# Fitting a minibinder to CsrA

The target is CsrA from Pseudomonas, an RNA-binding regulator of translation. The site combines helical surfaces rich in small and hydrophobic residues with an acidic stretch and a glycine-rich loop.

Target sequence: MLCLSRRRGETIRVGHDIRIVVLEISEHQVRIGVAAPNSVTVHREEIYWRIQDDKMPESTTGNDLKALNGLIFALGAALDCEEVQGDAADELRAELATLKAQAASPRPKLEIIQATARSISSIAAGNILGGLEKPHIQTLLALAGTPVGD

The starting binder, 91 residues in four helices: GLSFRERALRRAAETDDPEKAERYREQAAAADEFLAESPRRQRRLLREKRRELAKYLRNPPETEEQQRRYLKQYSIYVGYFRALEELERAQ

Here is the predicted structure of the unmutated complex.
């Protein structure tokens, strides 16, 4: 492991395109700047772990019916296990029924799936649904964000 | 008012469905487990449980056994998540 000593304002160069700068040194922390090309990702270690966790499902298109069925089951589990009550719960149940109908269809309508997924994502964002965490929300956003004919 | 753990145990006592009652008790037990851990361990518990649940997005549970396993893991996650939420409100 290479060990270097640097003072405030001093730089470490990593290859040709990456610079690490000591911006400030205090009793409790060091403030560090990283200059890197857009092709090089830079994250705090704990954020890097969160990003890797979010990538655990393999990448898919917005037409993946297996992912839709997984989402339908997960939403059903959330409604069954959670304290979701009132109009938000009733609306979420209605949207879930719409997704189930599309998943059972011999010709699912992508536009209906996308509109329903956007609605569910909006309800989830406005409510604390303990089971709709990052992987489920990312699936909803992927379905909602897939362009419909442009 | 009541903690999430106390609400979960109350719901377990109030429901007629024995499978729902078991899931509420699992939520309460998971909250207790989570609260007994350090902040670093708490973050790890949540991360690993989210990853475990995410596997089902591509491979939905099809058999009753797979569905029960998912619901158990989800109940544990709910317990972890709600315990963390209460810790953050207390700060």
């Amino acid at each position: 492991m290479l060990c270097l000593s640097r003072r405030r304002g001093e730089t470490i160069r990593v290859g040709h395109d990456i610079r690490i700068v000591v911006l400030e040194i205090s009793e409790h922390q060091v403030r560090i700047g990283v200059a890197a090309p857009n092709s090089v990702t830079v994250h705090r270690e704990e954020i890097y772990w969160r990003i890797q966790d979010d990538k655990m499902p393999e990448s898919t298109t917005g037409n993946d019916l297996k992912a839709l069925n997984g989402l339908i089951f997960a939403l059903g589990a959330a409604l069954d296990c959670e304290e979701v009550q009132g109009d938000a719960a009733d609306e979420l149940r209605a949207e879930l029924a719409t997704l189930k109908a599309q998943a059972a269809s011999p010709r699912p309508k992508l536009e209906i799936i996308q509109a329903t997924a956007r609605s569910i994502s909006s309800i989830a964002a406005g409510n604390i649904l303990g089971g709709l965490e990052k992987p489920h929300i990312q699936t909803l956003l992927a379905l909602a964000g897939t362009p419909v004919g442009d | 008012g009541l903690s999430f753990r106390e609400r979960a145990l109350r719901r377990a006592a109030e429901t007629d469905d024995p499978e729902k009652a078991e899931r509420y008790r699992e939520q309460a037990a998971a909250a207790d487990e989570f609260l007994a851990e350090s902040p670093r361990r708490q973050r790890r518990l949540l991360r690993e449980k989210r990853r475990e649940l995410a596997k089902y997005l591509r491979n939905p549970p099809e058999t009753e056994e797979q569905q029960r396993r998912y619901l158990k893991q989800y109940s544990i996650y709910v317990g972890y998540f709600r315990a963390l939420e209460e810790l953050e409100r207390a700060q």

All structures and outcomes here are computed predictions, not measurements. Each step applies replacements to the working design, the best binder so far. Target residues are marked as such, and all others belong to the binder.

## The acidic stretch and its neighbours

Problem 1. On helix 4, Y77 lies against target G131 and hydrogen-bonds to target E133, F81 rests on target G130, and R82 forms a salt bridge with target E82. What do Y77→L, F81→W and R82→I do?

Solution. Predicted affinity decreases sharply, and the starting design stays. No reliable bound arrangement emerges. Losing two polar links to glutamates is a plausible cause.

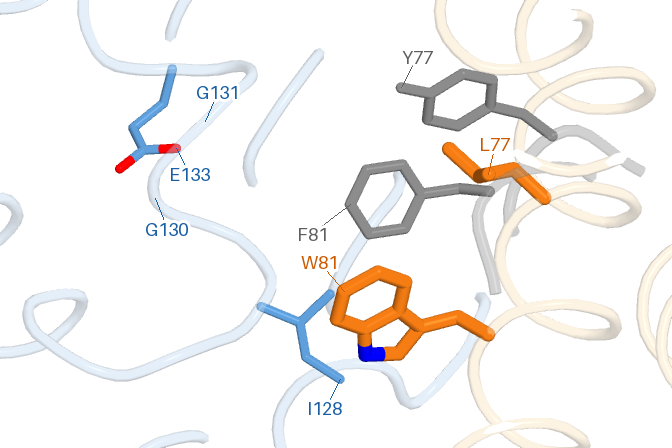
Y77→L and F81→W near target I128, G130, G131 and E133, with old side chains gray, new ones orange and target residues blue. These views use one predicted model apiece and draw its polar contacts as dashes; the text goes by what most predictions agree on, which may be fewer bonds.

Problem 2. R11 on helix 1 forms a salt bridge with target E83, and loop residue P61 touches target F73. What follows from R11→D and P61→K?

Solution. The predicted effect is strongly negative, so both are dropped. The binder cannot be placed with confidence. Aspartate may repel the acidic stretch, while lysine may loosen a loop that proline stiffens.

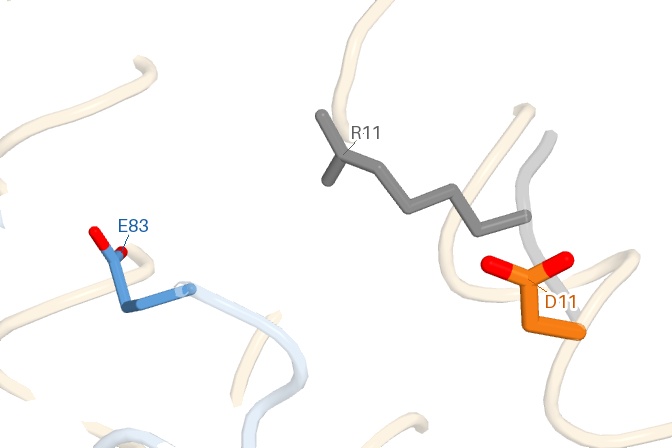
R11→D beside target E83.

Problem 3. Y24 on helix 2 grazes target D80 and C81, while L71 on helix 4 meets target A77. How do Y24→L and L71→I fare?

Solution. Predicted affinity increases, and both enter the working design. I71 reaches target F73 as well as A77, and L24 brushes target E82. The binder shifts: R11 moves its salt bridge from target E83 to E82, R23 bonds to the backbone of target D80, and Y74 and Y77 lose their hydrogen bonds to target E82 and E133. The benefit may come from this overall reseating.

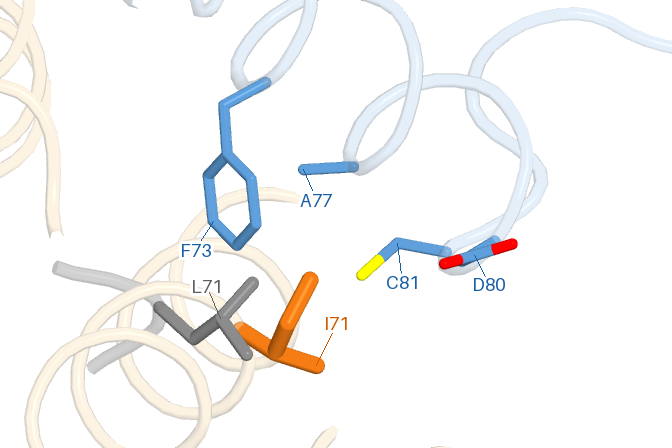
L71→I with target F73, A77, D80 and C81.

Problem 4. Q27 on helix 2 hydrogen-bonds to the backbone of target C81. F81 now meets target I128, and R82 bonds to the backbone of target E82 and E83. What about Q27→I, F81→Y and R82→N?

Solution. A large decrease in predicted affinity rules them out. I27 touches target C81 and Y81 meets target I128 and G130, but N82 has no lasting contact, and I71 leaves target A77. The added packing probably cannot repay the lost hydrogen bonds.

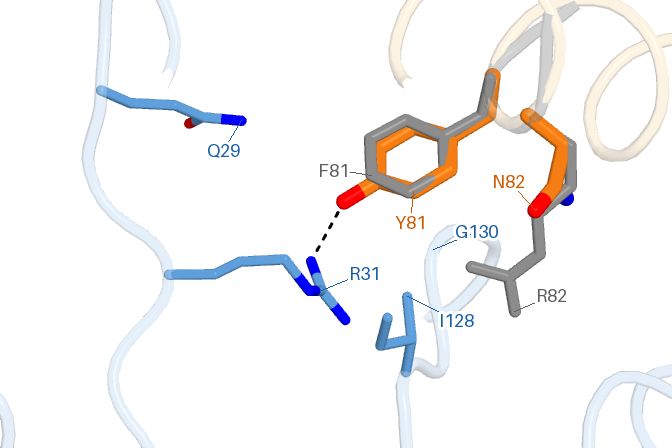
F81→Y and R82→N with target Q29, R31, I128 and G130, the old binder overlaid on the new pose.

## The helical face and its borders

Problem 5. L57 on helix 3 nestles among target G70, L71, P135 and H136. On helix 4, Q67 touches target F73, while Y74 spans target A77, A78, C81 and G131 and hydrogen-bonds to target E83. What do L57→Y, Q67→W and Y74→L bring?

Solution. Predicted affinity decreases greatly, and none is kept. There is no dependable complex to inspect. The new rings may crowd the helices, and leucine lacks the reach and hydroxyl of Y74.

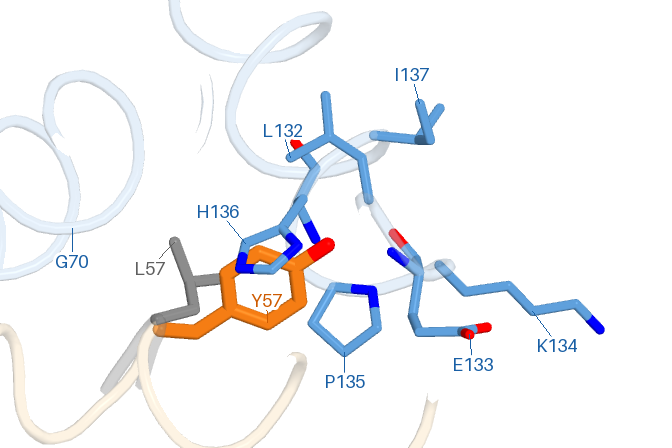
L57→Y, overlaid on the earlier pose, near target G70, P135 and H136.

Problem 6. Loop residue R58 skims target K66. Y77 lies on target G130 and G131, bonding to the former's backbone, and F81 meets target I128. What happens with R58→Y, Y77→P and F81→L?

Solution. The predicted effect is positive, and all three join the working design. Y58 covers target N63, K66 and A67, P77 sits on target G130, and L81 meets target I128 and G130. A neutral ring likely suits a lysine-bearing surface better than positively charged arginine, and compact side chains may fit the glycine-rich loop. Their contributions cannot be separated.

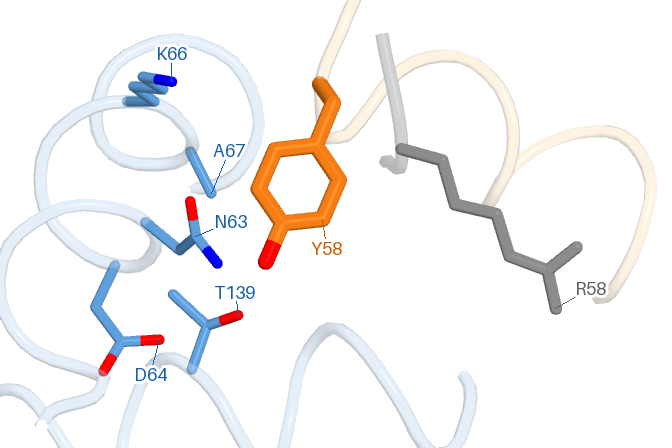
R58→Y with target N63, K66 and A67.

Problem 7. Y58 covers target N63, K66 and A67, and V78 on helix 4 contacts target C81 and E83. How do Y58→N and V78→L compare?

Solution. Predicted affinity decreases steeply, and the pair is discarded. N58 only grazes its patch. L78 retains valine's partners, but Y74 loses target L132. Asparagine is probably too small to stand in for the ring.

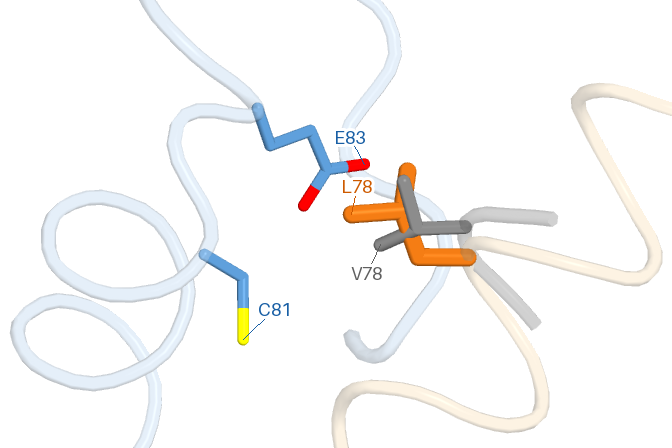
V78→L beside target C81 and E83.

Problem 8. On helix 3, L53 rests on target G131, and A54 lightly touches target E133, P135 and H136. R82 now only brushes target E82 and E83. What results from L53→S, A54→H and R82→H?

Solution. The set is rejected for a strongly negative predicted effect. Its placement is uncertain. Serine may give up useful nonpolar packing, and histidine may not fit where alanine does.

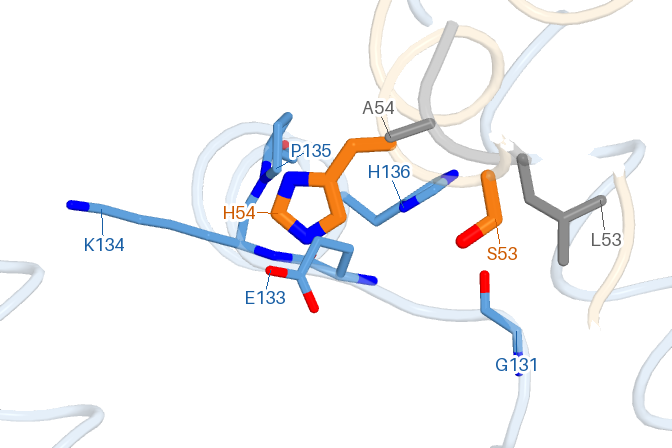
A54→H and L53→S, overlaid on the earlier pose, near target G131, E133, P135 and H136.

Problem 9. R23 on helix 2 bonds to the backbone of target D80, Y58 covers target N63, K66 and A67, and V78 meets target C81 and E83. What do R23→K, Y58→V and V78→G do?

Solution. Predicted affinity decreases markedly, leaving the working design unchanged. No convincing complex forms in the prediction. All three side chains shrink, probably costing contact, and glycine may also weaken helix 4.

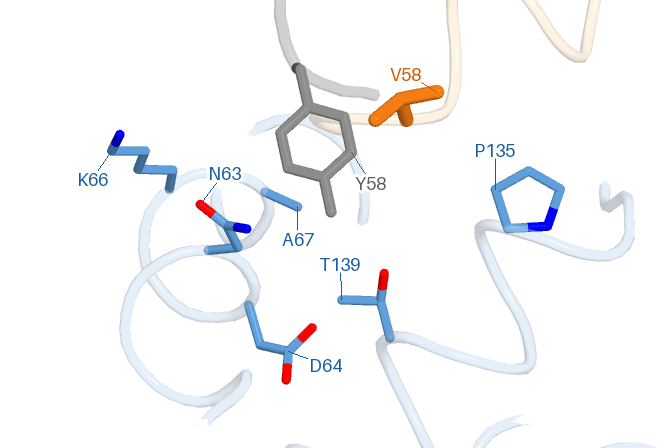
Y58→V, overlaid on the earlier pose, near target N63, K66 and A67.

Problem 10. Q67 leans on target F73, and R82 skims target E82 and E83. What is the effect of Q67→V and R82→W?

Solution. The predicted effect is large and negative, so neither stays. V67 still meets target F73, while W82 grazes target C81, E82 and Q85. On helix 3, R50 loses a backbone hydrogen bond to target G130, L53 leaves target G131, and both meet target L129. Removing positive charge near the acidic stretch may matter, though the contacts give no clear cause.

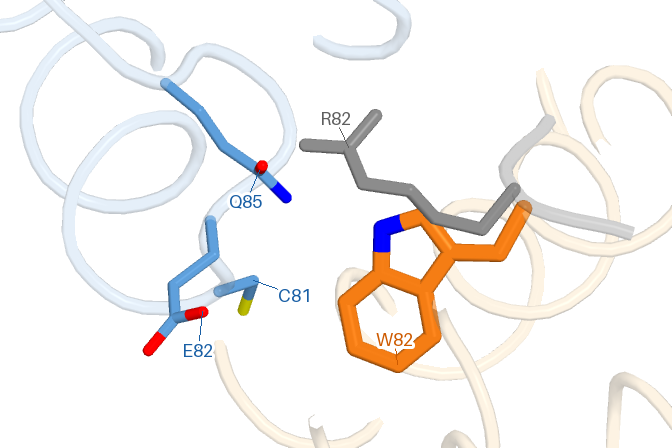
R82→W with target C81, E82 and Q85, the old binder overlaid on the new pose.

## Around the target's two loops

Problem 11. R11 pairs with target E82. Y74 contacts target A77, A78 and L132, and hydrogen-bonds to target E83 and the backbone of target G131. How do R11→D and Y74→V fare?

Solution. Predicted affinity decreases sharply, and both are set aside. No trustworthy pose results. Charge reversal probably brings repulsion, and valine can make neither of tyrosine's side-chain hydrogen bonds.

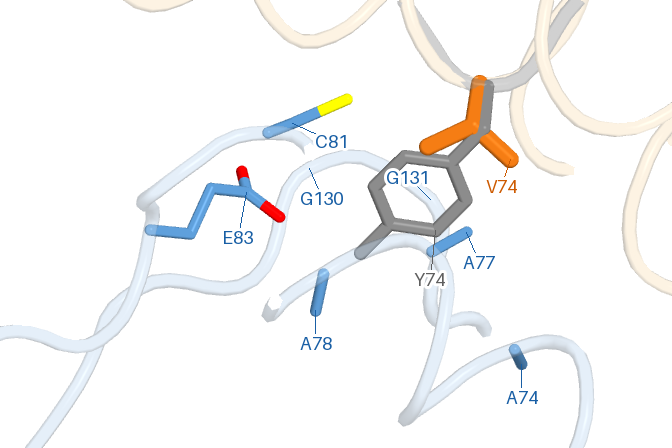
Y74→V, overlaid on the earlier pose, near target A77, A78, E83 and G131.

Problem 12. Loop residue P60 touches target N69 and F73, V78 meets target C81 and E83, and L81 meets target I128 and G130. What about P60→M, V78→L and L81→F?

Solution. Their predicted effect is strongly negative, and none carries forward. The binder shifts, with M60 on target N69 and G70, L78 on target E83 alone and F81 on target G130 alone. L57 loses target A67 and L71. The bulkier side chains may push the binder out of a close fit.

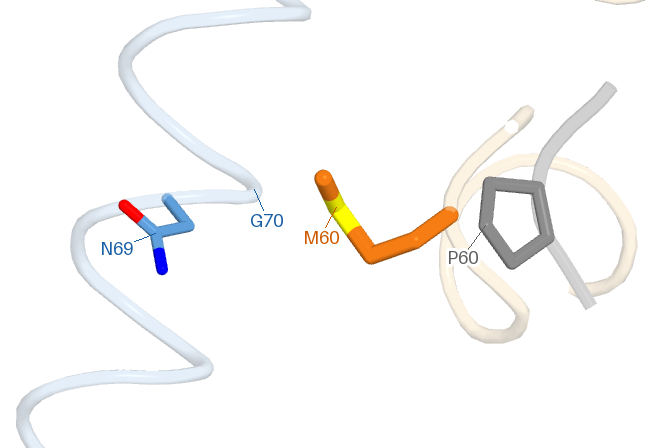
P60→M with target N69 and G70, the old binder overlaid on the new pose.

Problem 13. L57 sits among target A67, G70, L71, P135 and H136, beside Y58 on target N63, K66 and A67. What follows from L57→F and Y58→E?

Solution. Predicted affinity decreases greatly, so the working design stands. F57 trades target L71 for T139, and E58 merely brushes target K66. Despite its complementary charge, glutamate seems a poor substitute for tyrosine's broad surface.

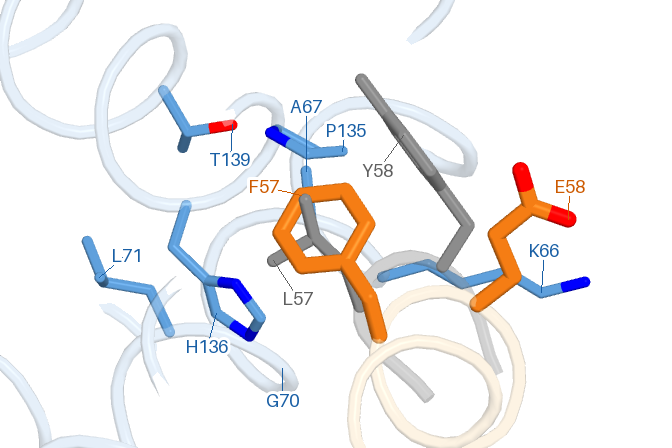
L57→F and Y58→E with target K66, A67, L71, P135, H136 and T139.

Problem 14. Q67 contacts target F73, and P77 rests on target G130. What do Q67→K and P77→N bring?

Solution. The predicted effect is heavily negative, and both are dropped. K67 keeps target F73, but N77 only skims target G131 and E133. The binder shifts, R50 loses its bond to target G130, and L53 leaves target G131. Proline may help seat the binder against this loop.

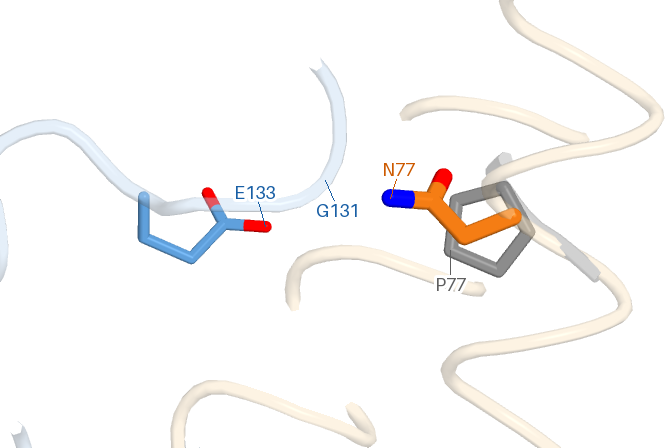
P77→N with target G131 and E133, the old binder overlaid on the new pose.

Problem 15. L45 on helix 3 has no persistent target contact, while V78 meets target C81 and E83. How do L45→F and V78→L turn out?

Solution. Predicted affinity decreases steeply, and neither is adopted. The binding geometry is unresolved. Every step containing V78→L fares badly, which suggests limited room, although F45 could also disturb the binder's fold.

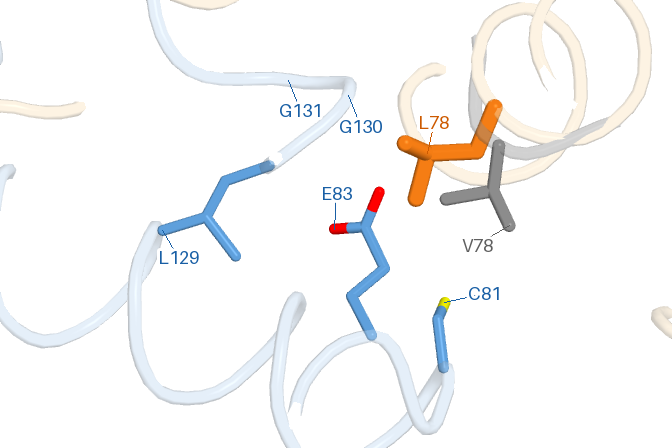
V78→L, overlaid on the earlier pose, near target C81, E83 and G130.

## The whole interface

The best design comes from step 6 and carries Y24→L, R58→Y, L71→I, Y77→P and F81→L. Its predicted affinity is far above that of the start, and its interface is modelled with confidence.

Final sequence: GLSFRERALRRAAETDDPEKAERLREQAAAADEFLAESPRRQRRLLREKRRELAKYLYNPPETEEQQRRYIKQYSIPVGYLRALEELERAQ

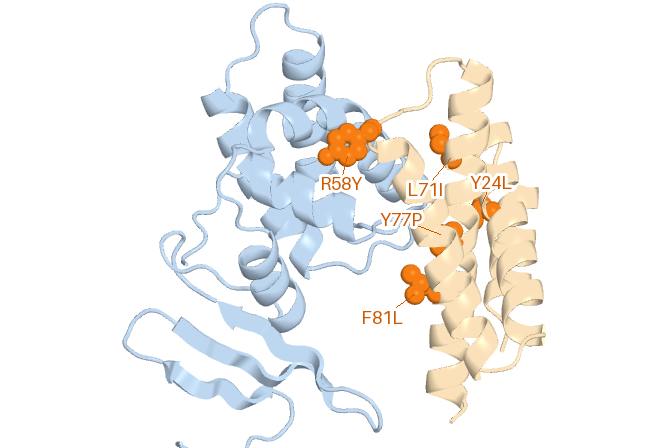
The final complex, with the target pale blue, the binder pale orange and side chains that differ from the start as orange spheres.

The predictions favor nonpolar and aromatic packing across the target's helices: L57 between target L71 and P135, Y58 over target N63, K66 and A67, and P60, P61, Q67 and Y70 around target F73. Y74 supplies both a ring and a hydroxyl where the target's two loops approach each other. Nearby, compact P77, V78 and L81 are favored, with R50 and L53 also holding the glycine-rich loop. Positively charged R11, K20 and R23 complement target D80 and E82.

The predictions disfavor acidic residues at 11 or 58, smaller side chains in place of Y58 or Y74, and extra bulk at 54, 57 or 78. Every step replacing R82 also fares poorly, despite its faint final contact. Because replacements always come in groups, each of these preferences remains an inference.